# Design review of a nanobody against a bacterial Dabb family protein

The site on this bacterial Dabb family protein posed a problem of mixed chemistry. Nonpolar side chains from helices and strands lay among acidic groups and a loop lysine, so a binder had to cover a hydrophobic surface while accommodating the charges around it.

Target sequence: MFIHIFGFRWKPAATDEDKARARKEILAFRNVIAGLAAVNVGRNLSERAQGYEFCGLMTFTSKEAFDAYFTHPAHMALLDWLVPLIDPVELDFEA

Starting nanobody (VHH): QVQLQESGGGLVQPGGSLRLSCAASGFTFDDWAMSWVRQAPGEGREWVSGIDRGDGSTDYADSVKGRFTIARDNVKNTLYLLMDSLKSDDTAVYYCAKLYFPSRENYERPISSWGQGTQVTVSS

Here is the predicted structure of the unmutated complex.
């Protein structure tokens, strides 16, 4: 299993509609990304969140499945509008 | 519409210097990581150098480290590559690239857009 964890700090330009859109499009990857075993998105409830309000966890069946996701058209379409609105952090590991 | 226009290429002797420029328009330049990629005749594209969004950190391929310097001017929306101590192995078309993320392993990160390229020829 390859575990991809991410968090976003939202830039001031990001709207509630943008945040809802990000959640919707990330959850929809379940329907189109091969080797994606689980996807979860939620609000960071930690007192140690460090501003990373938006959290996600994606579980891939393999490193190879994650590598294919990285350049997948659905992922790149999300990034085209999302990247200017966020400062991301990522935690990636094999389990 | 995203546009990236490279310039500053040319013919130089070994040991010479060039400065490449990439004029960017159609996006908020400051919000995106940028890189230089090159392609020698008959070969695949090779990552050369990258720079994080804003005034972020820089990184270089081992083959150019110490000889090339990447820089960005976020006021003029221009990316630069200062190339010193040029070798025949540096002969290639150089491309400016807009990246989704800053990367120490730029070749593995998705590239959003490409420029048209500028030819650098180092003749012995």
């Amino acid at each position: 299993m390859f575990i991809h964890i991410f968090g976003f700090r939202w830039k001031p330009a990001a709207t509630d509609e943008d945040k809802a859109r990000a959640r919707k499009e990330i959850l929809a990857f379940r329907n189109v990304i091969a080797g994606l075993a689980a996807v979860n998105v939620g609000r960071n409830l930690s007192e140690r969140a460090q501003g990373y309000e938006f959290c996600g966890l994606m579980t891939f069946t393999s490193k190879e499945a994650f590598d294919a996701y990285f350049t997948h058209p659905a992922h790149m379409a999300l990034l085209d509008w999302l990247v200017p609105l966020i400062d991301p952090v990522e935690l990636d590991f094999e389990a | 519409q995203v546009q990236l226009q490279e310039s500053g290429g040319g013919l130089v002797q070994p040991g010479g210097s060039l400065r490449l420029s990439c004029a960017a328009s159609g996006f908020t330049f400051d919000d995106w990581a940028m890189s230089w990629v090159r392609q020698a005749p008959g070969e695949g594209r090779e990552w050369v150098s990258g720079i994080d969004r804003g005034d972020g950190s820089t990184d270089y391929a081992d083959s150019v480290k110490g000889r090339f310097t990447i820089a960005r001017d976020n006021v003029k929306n221009t990316l630069y590559l200062l190339m010193d101590s040029l070798k025949s192995d540096d002969t290639a078309v150089y491309y400016c690239a807009k990246l989704y993320f800053p990367s120490r392993e730029n070749y593995e990160r998705p590239i959003s857009s490409w420029g048209q390229g500028t030819q650098v020829t180092v003749s012995s």

All structures and changes in binding were predicted by computer, and none was measured in the lab. Residues are numbered sequentially along each chain, without an antibody numbering scheme. Each step was built on and compared with the baseline, the best design up to that point.

In the starting model, CDR1 residue D31 formed a salt bridge with target K11, and W32 lay against target D80, V83 and P84. In CDR2, R53 paired with target D87 and hydrogen-bonded to the target backbone at V83 and I86, close to the like charge of target K11. In CDR3, Y100 covered target M76, L79, D80 and V83 and hydrogen-bonded to that aspartate. F101 rested on target L79, V83 and P88, and P110 on target F70.

Step 1. In mutant W32F+G54D+P102F, predicted target binding was enhanced. The smaller ring of F32 kept target V83 and P84 but gave up D80. Where glycine had made no lasting contact, D54 formed a salt bridge with target K11, despite approaching the negative charge of target D87. Binder R53 gained packing against target V83, while position 102 had no steady contact before or after. The new charge pair was a plausible contributor, although no mutation was isolated. All three entered the baseline.

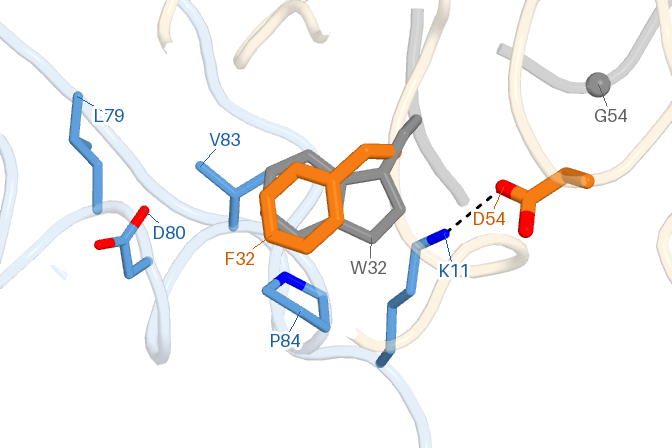
W32F and G54D are shown near target K11, L79, D80, V83 and P84, with old side chains in gray, new ones in orange and target residues in blue. Only one of the repeated predictions is pictured each time, with dashes for its possible hydrogen bonds; the text counts only contacts that most of the models share.

Step 2. The model suggested that R53F+R109N severely hindered recognition of the target. Binder R53 had engaged target D87, V83 and I86, and R109 had lain against target F70. The variant could not be placed reliably, so its contacts were unknown. Phenylalanine could supply neither arginine's charge nor its side-chain hydrogen bonds, a likely cost, though R109N may have added to it. The baseline was kept.

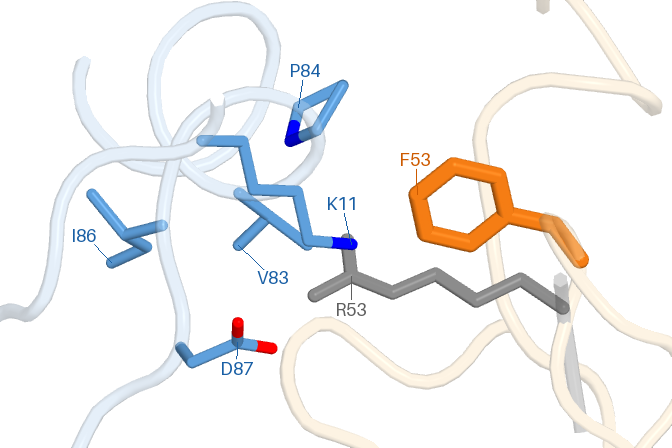
R53F is shown with target K11, V83, P84, I86 and D87.

Step 3. For the D31W+Y100I variant, the computed verdict was a greatly impaired binder. In the baseline, D31 touched target P84, while Y100 spanned the target helix and hydrogen-bonded to its D80 and the backbone of its M76. No dependable binding arrangement emerged. Isoleucine lacked both the ring and the hydroxyl behind those contacts, but the bulk added at position 31 could also have mattered. Neither mutation was retained.

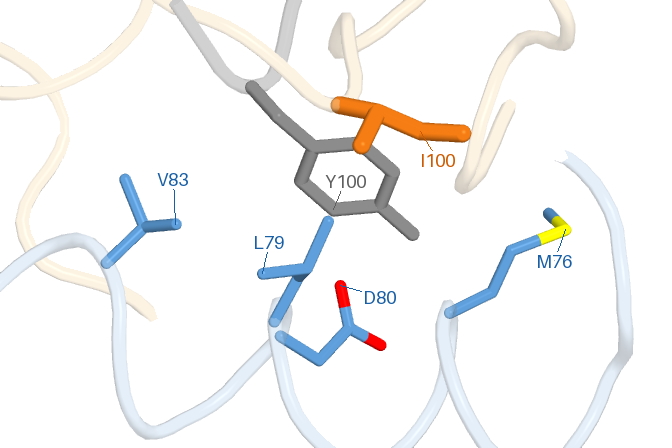
Y100I is shown with target M76, L79, D80 and V83.

Step 4. F32W+P110Y+S112M likely left complex formation about the same, according to the prediction. Tryptophan regained target D80 alongside V83 and P84, and Y110 met target F70 as proline had. M112 only grazed target D80, where serine had grazed M76 and D80. The larger side chains thus reached little new surface, and the baseline stood.

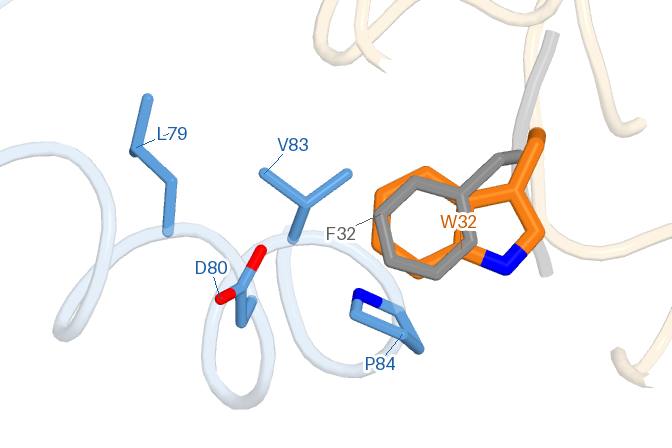
F32W is shown with target L79, D80, V83 and P84.

Step 5. Adding D31S to the binder was expected to make binding tighter. Both aspartate and serine lay against target P84, so the contacts did not explain the gain. D31 no longer paired with target K11 in this baseline, and shedding an unpartnered charge may have lowered the cost of displacing water. D31S was carried forward.

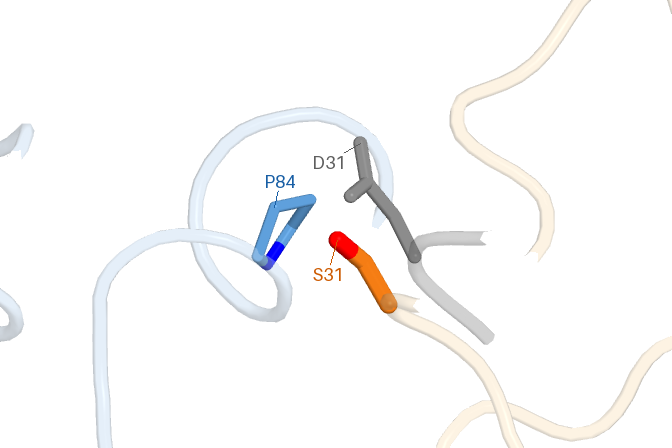
D31S is shown with target P84.

Step 6. In mutant F32Q, modelled target binding was sharply diminished. Phenylalanine had covered target V83 and P84, and the variant found no convincing position on the target. A flexible, polar amide was probably a poor substitute for a ring on this nonpolar patch. F32 stayed.

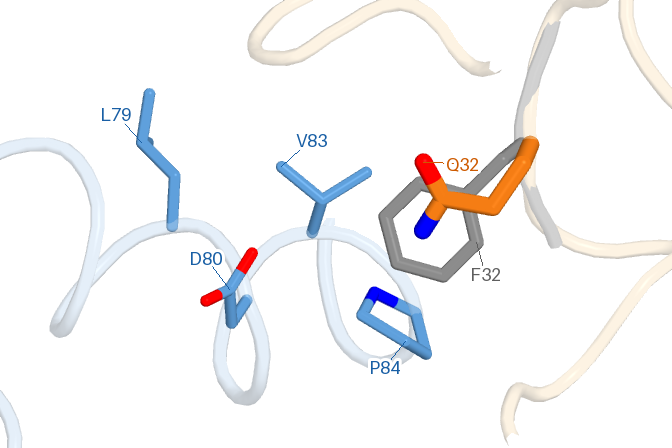
F32Q, laid onto the earlier design's pose, is shown with target L79, D80, V83 and P84.

Step 7. The model suggested that F32Y strongly hindered recognition. Tyrosine preserved the packing against target V83 and P84 and added a hydrogen bond to the backbone of target D80, so the contacts offered no clear cause. The hydroxyl may have cost more in lost hydration or strained geometry than its bond returned. The mutation was dropped.

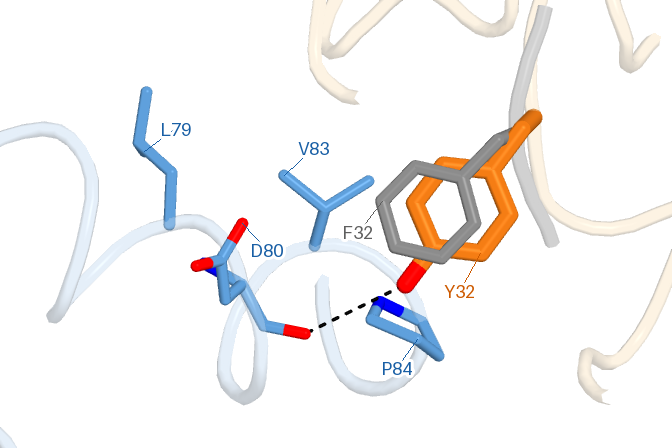
F32Y is shown with target L79, D80, V83 and P84.

Step 8. For R53Y, the predicted verdict was a much poorer binder. Arginine had combined a salt bridge to target D87, hydrogen bonds to the target backbone and packing against target V83. The variant's placement was too uncertain to interpret. This single mutation showed that position 53 mattered by itself, probably because a neutral phenol could not reproduce the guanidinium group's interactions. R53 remained.

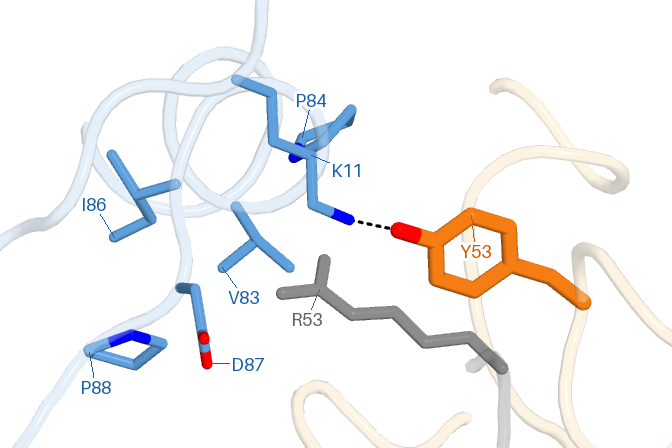
R53Y is shown with target K11, V83, P84, I86, D87 and P88.

Step 9. S31D+F32W+A33P was predicted to disfavor complex formation heavily. Position 31 still touched target P84, W32 added target D80, and position 33 had no lasting contact in either form. Elsewhere, binder K98 lost its salt bridge to target D80, and binder F101 lost target V83. Reversing step 5 presumably cost something, and proline may have distorted CDR1 enough to disturb CDR3. The baseline did not change.

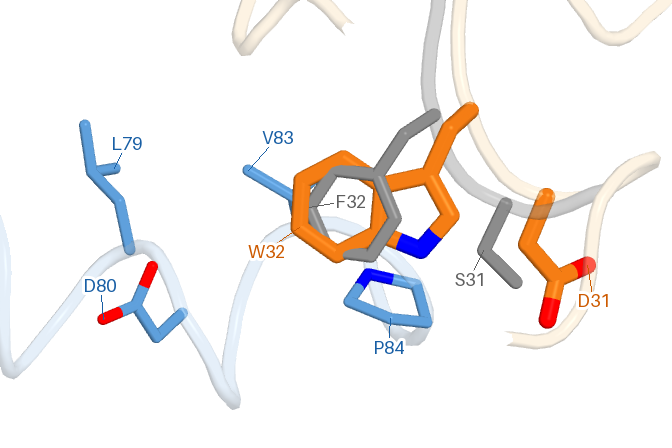
F32W and S31D are shown with target L79, D80, V83 and P84.

Step 10. Adding R53E+F101Y was expected to make binding far weaker. No trustworthy complex was obtained. Glutamate would have put a negative charge where arginine had paired with target D87, and any attraction to target K11 was evidently insufficient. Tyrosine also added a hydroxyl to the ring that had covered target L79, V83 and P88. Either could have hurt, and both were discarded.

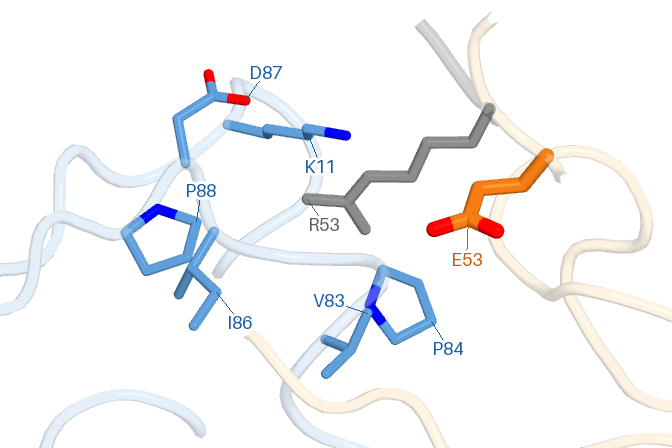
R53E is shown with target K11, V83, P84, I86, D87 and P88.

Step 11. In mutant Y100V, computed target binding was greatly diminished. Tyrosine had stretched over target M76, L79, D80 and V83, whereas the variant could not be positioned with confidence. Valine was probably too short to cover that surface, and its side chain could not hydrogen-bond to target D80. This agreed with step 3, now without a second mutation. Y100 was kept.

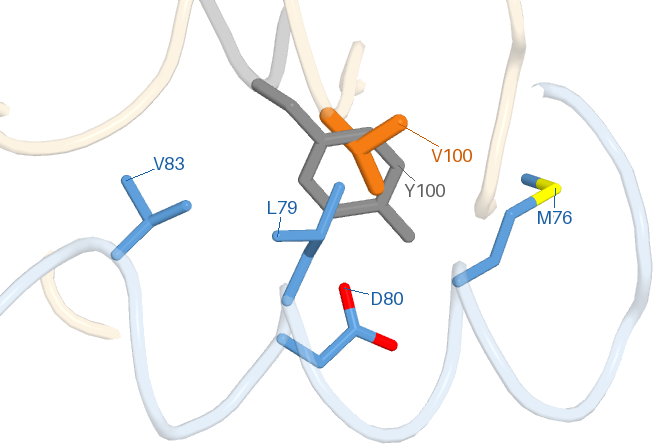
Y100V is shown with target M76, L79, D80 and V83.

Step 12. The model suggested that F101L hindered recognition of the target. Leucine held on to target P88 but lost L79 and V83. Hydrophobic character alone seemed insufficient here, with the ring's reach needed to bridge the target's strand and helix. The baseline retained F101.

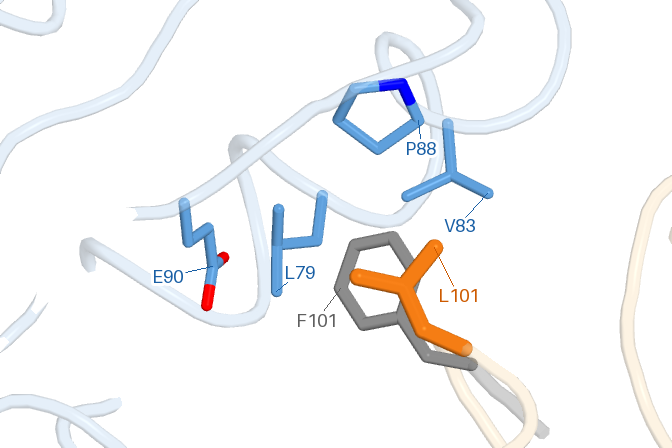
F101L is shown with target L79, V83, P88 and E90.

Step 13. For the D30N+N106D variant, the computed verdict was an improved binder. Position 30 had no steady target contact in either form, and position 106 only brushed target F70 before and after. The pair moved a negative charge from CDR1 to CDR3 without altering net charge, but the contacts did not account for the gain. Both mutations joined the baseline.

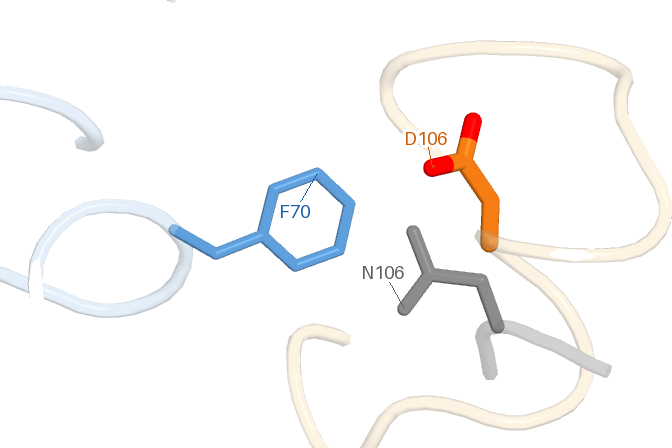
N106D is shown with target F70.

Step 14. Y100W+I111Y likely disfavored complex formation, by a large predicted margin. Tryptophan still covered target M76, L79 and V83 and hydrogen-bonded to D80, but no longer packed against that aspartate. Y111 lost isoleucine's marginal contact with target M76. In CDR2, R53 stopped packing against target V83, and D54 moved away from target D87. The bulkier residues may have shifted how the binder sat, and neither was adopted.

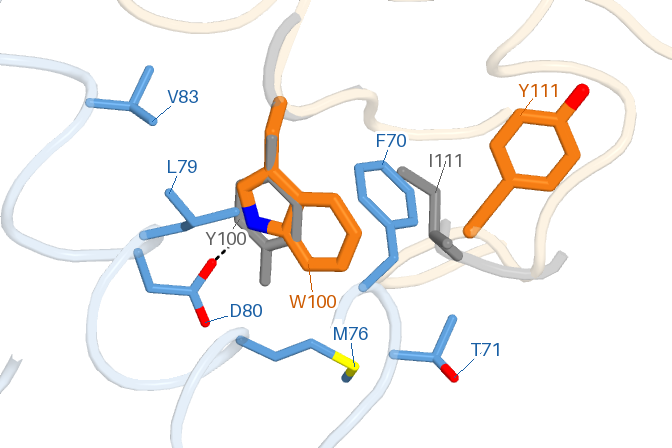
Y100W and I111Y are shown with target F70, T71, M76, L79, D80 and V83.

Step 15. Adding A33P+S57R+E105P was expected to make binding weaker. None of these positions made lasting target contact before or after, and binder Y100 even gained a hydrogen bond to the backbone of target M76. The contacts left the loss unexplained, although prolines in CDR1 and CDR3 could have restricted the loops unfavorably. The set was dropped.

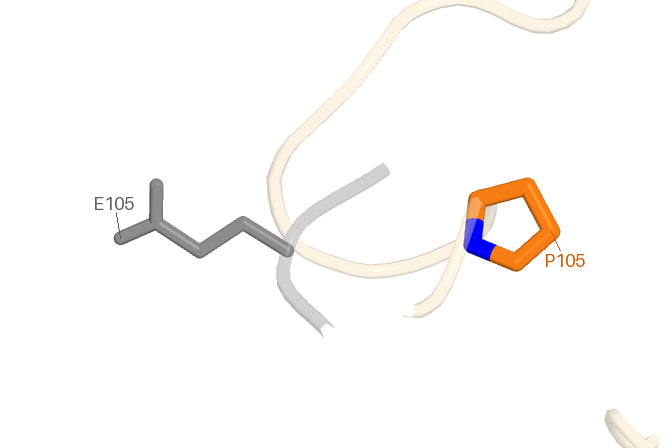
E105P is shown with the old binder laid onto the new pose and no target residue near enough to draw.

Step 16. In mutant S31Y+R53F+R109P, predicted target binding fell steeply. S31 had touched target P84, R53 had engaged target D87 and the nearby backbone, and R109 had rested on target F70. The variant had no reliable placement. In light of step 8, losing R53 was a likely cause, though the other mutations could not be cleared. The baseline stood.

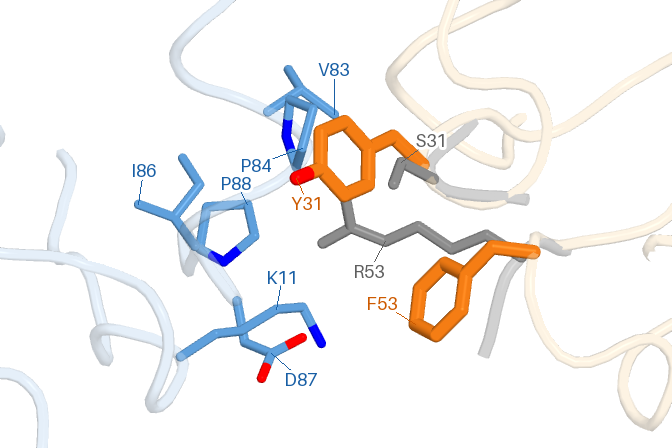
R53F and S31Y, laid onto the earlier design's pose, are shown with target K11, V83, P84, I86, D87 and P88.

Step 17. The model suggested that F32K+P110Y severely hindered recognition. F32 had lain against target D80, V83 and P84, while P110 only skimmed target T71. The new contacts could not be established. Because P110Y had been tolerated among the mutations of step 4, suspicion fell on lysine, which would have brought a charge to a largely nonpolar patch. Neither was kept.

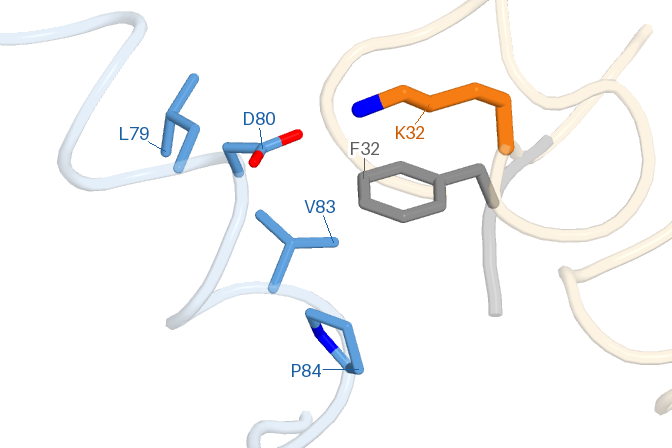
F32K is shown with target L79, D80, V83 and P84.

Step 18. For S57R, the predicted verdict was a roughly equivalent binder. Neither serine nor arginine at this CDR2 position engaged the target steadily, and binder R53 lost its packing against target V83 at no evident cost. This pointed to one or both prolines as the likelier source of the loss in step 15. S57R was not carried forward.

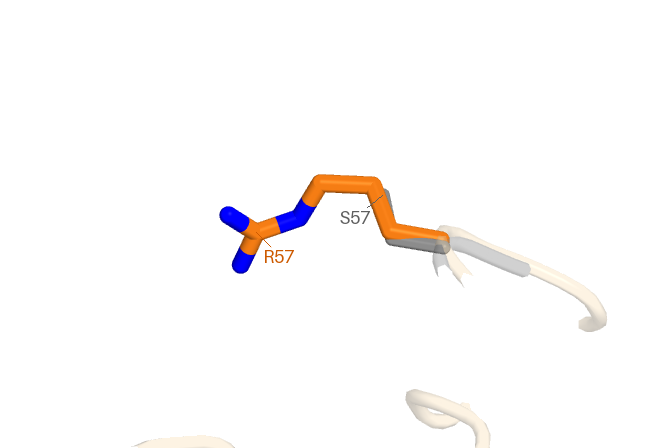
S57R is shown with no target residue near enough to draw.

The best design was the baseline set in step 13, carrying D30N+D31S+W32F+G54D+P102F+N106D. It was predicted to bind far better than the start, with moderate confidence in the modelled interface.

Final sequence: QVQLQESGGGLVQPGGSLRLSCAASGFTFNSFAMSWVRQAPGEGREWVSGIDRDDGSTDYADSVKGRFTIARDNVKNTLYLLMDSLKSDDTAVYYCAKLYFFSREDYERPISSWGQGTQVTVSS

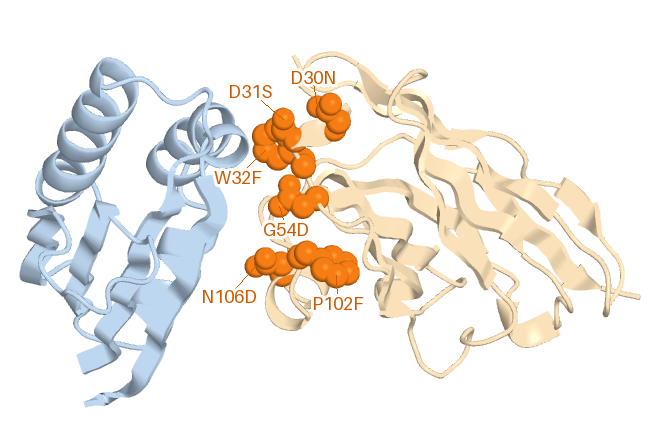
The whole final complex is shown with the target in pale blue, the binder in pale orange and side chains that differ from the start as orange spheres.

Overall, the predictions favored a binder with aromatic rings gathered around target V83. F32 covered the side toward target P84, Y100 lay along the helix with a hydrogen bond to target D80, and F101 bridged target L79 and P88. Charge pairs surrounded this core: R53 with target D87, D54 with target K11, and K98 with target D80. Of these, only R53, which also hydrogen-bonded to the target backbone, was tested alone. Small, neutral serine was preferred to aspartate at binder position 31, while N30, F102 and D106 arrived in favorable combinations without a clear contact role.

The predictions argued against aromatic or acidic replacements for binder R53, smaller aliphatic residues at 100 or 101, and glutamine, tyrosine or probably lysine at 32. Tryptophan at 100 and new loop prolines were also suspect, though seen only in combinations. An extra hydrogen bond did not guarantee a better prediction, and every predicted gain left binder R53, Y100 and F101 in place.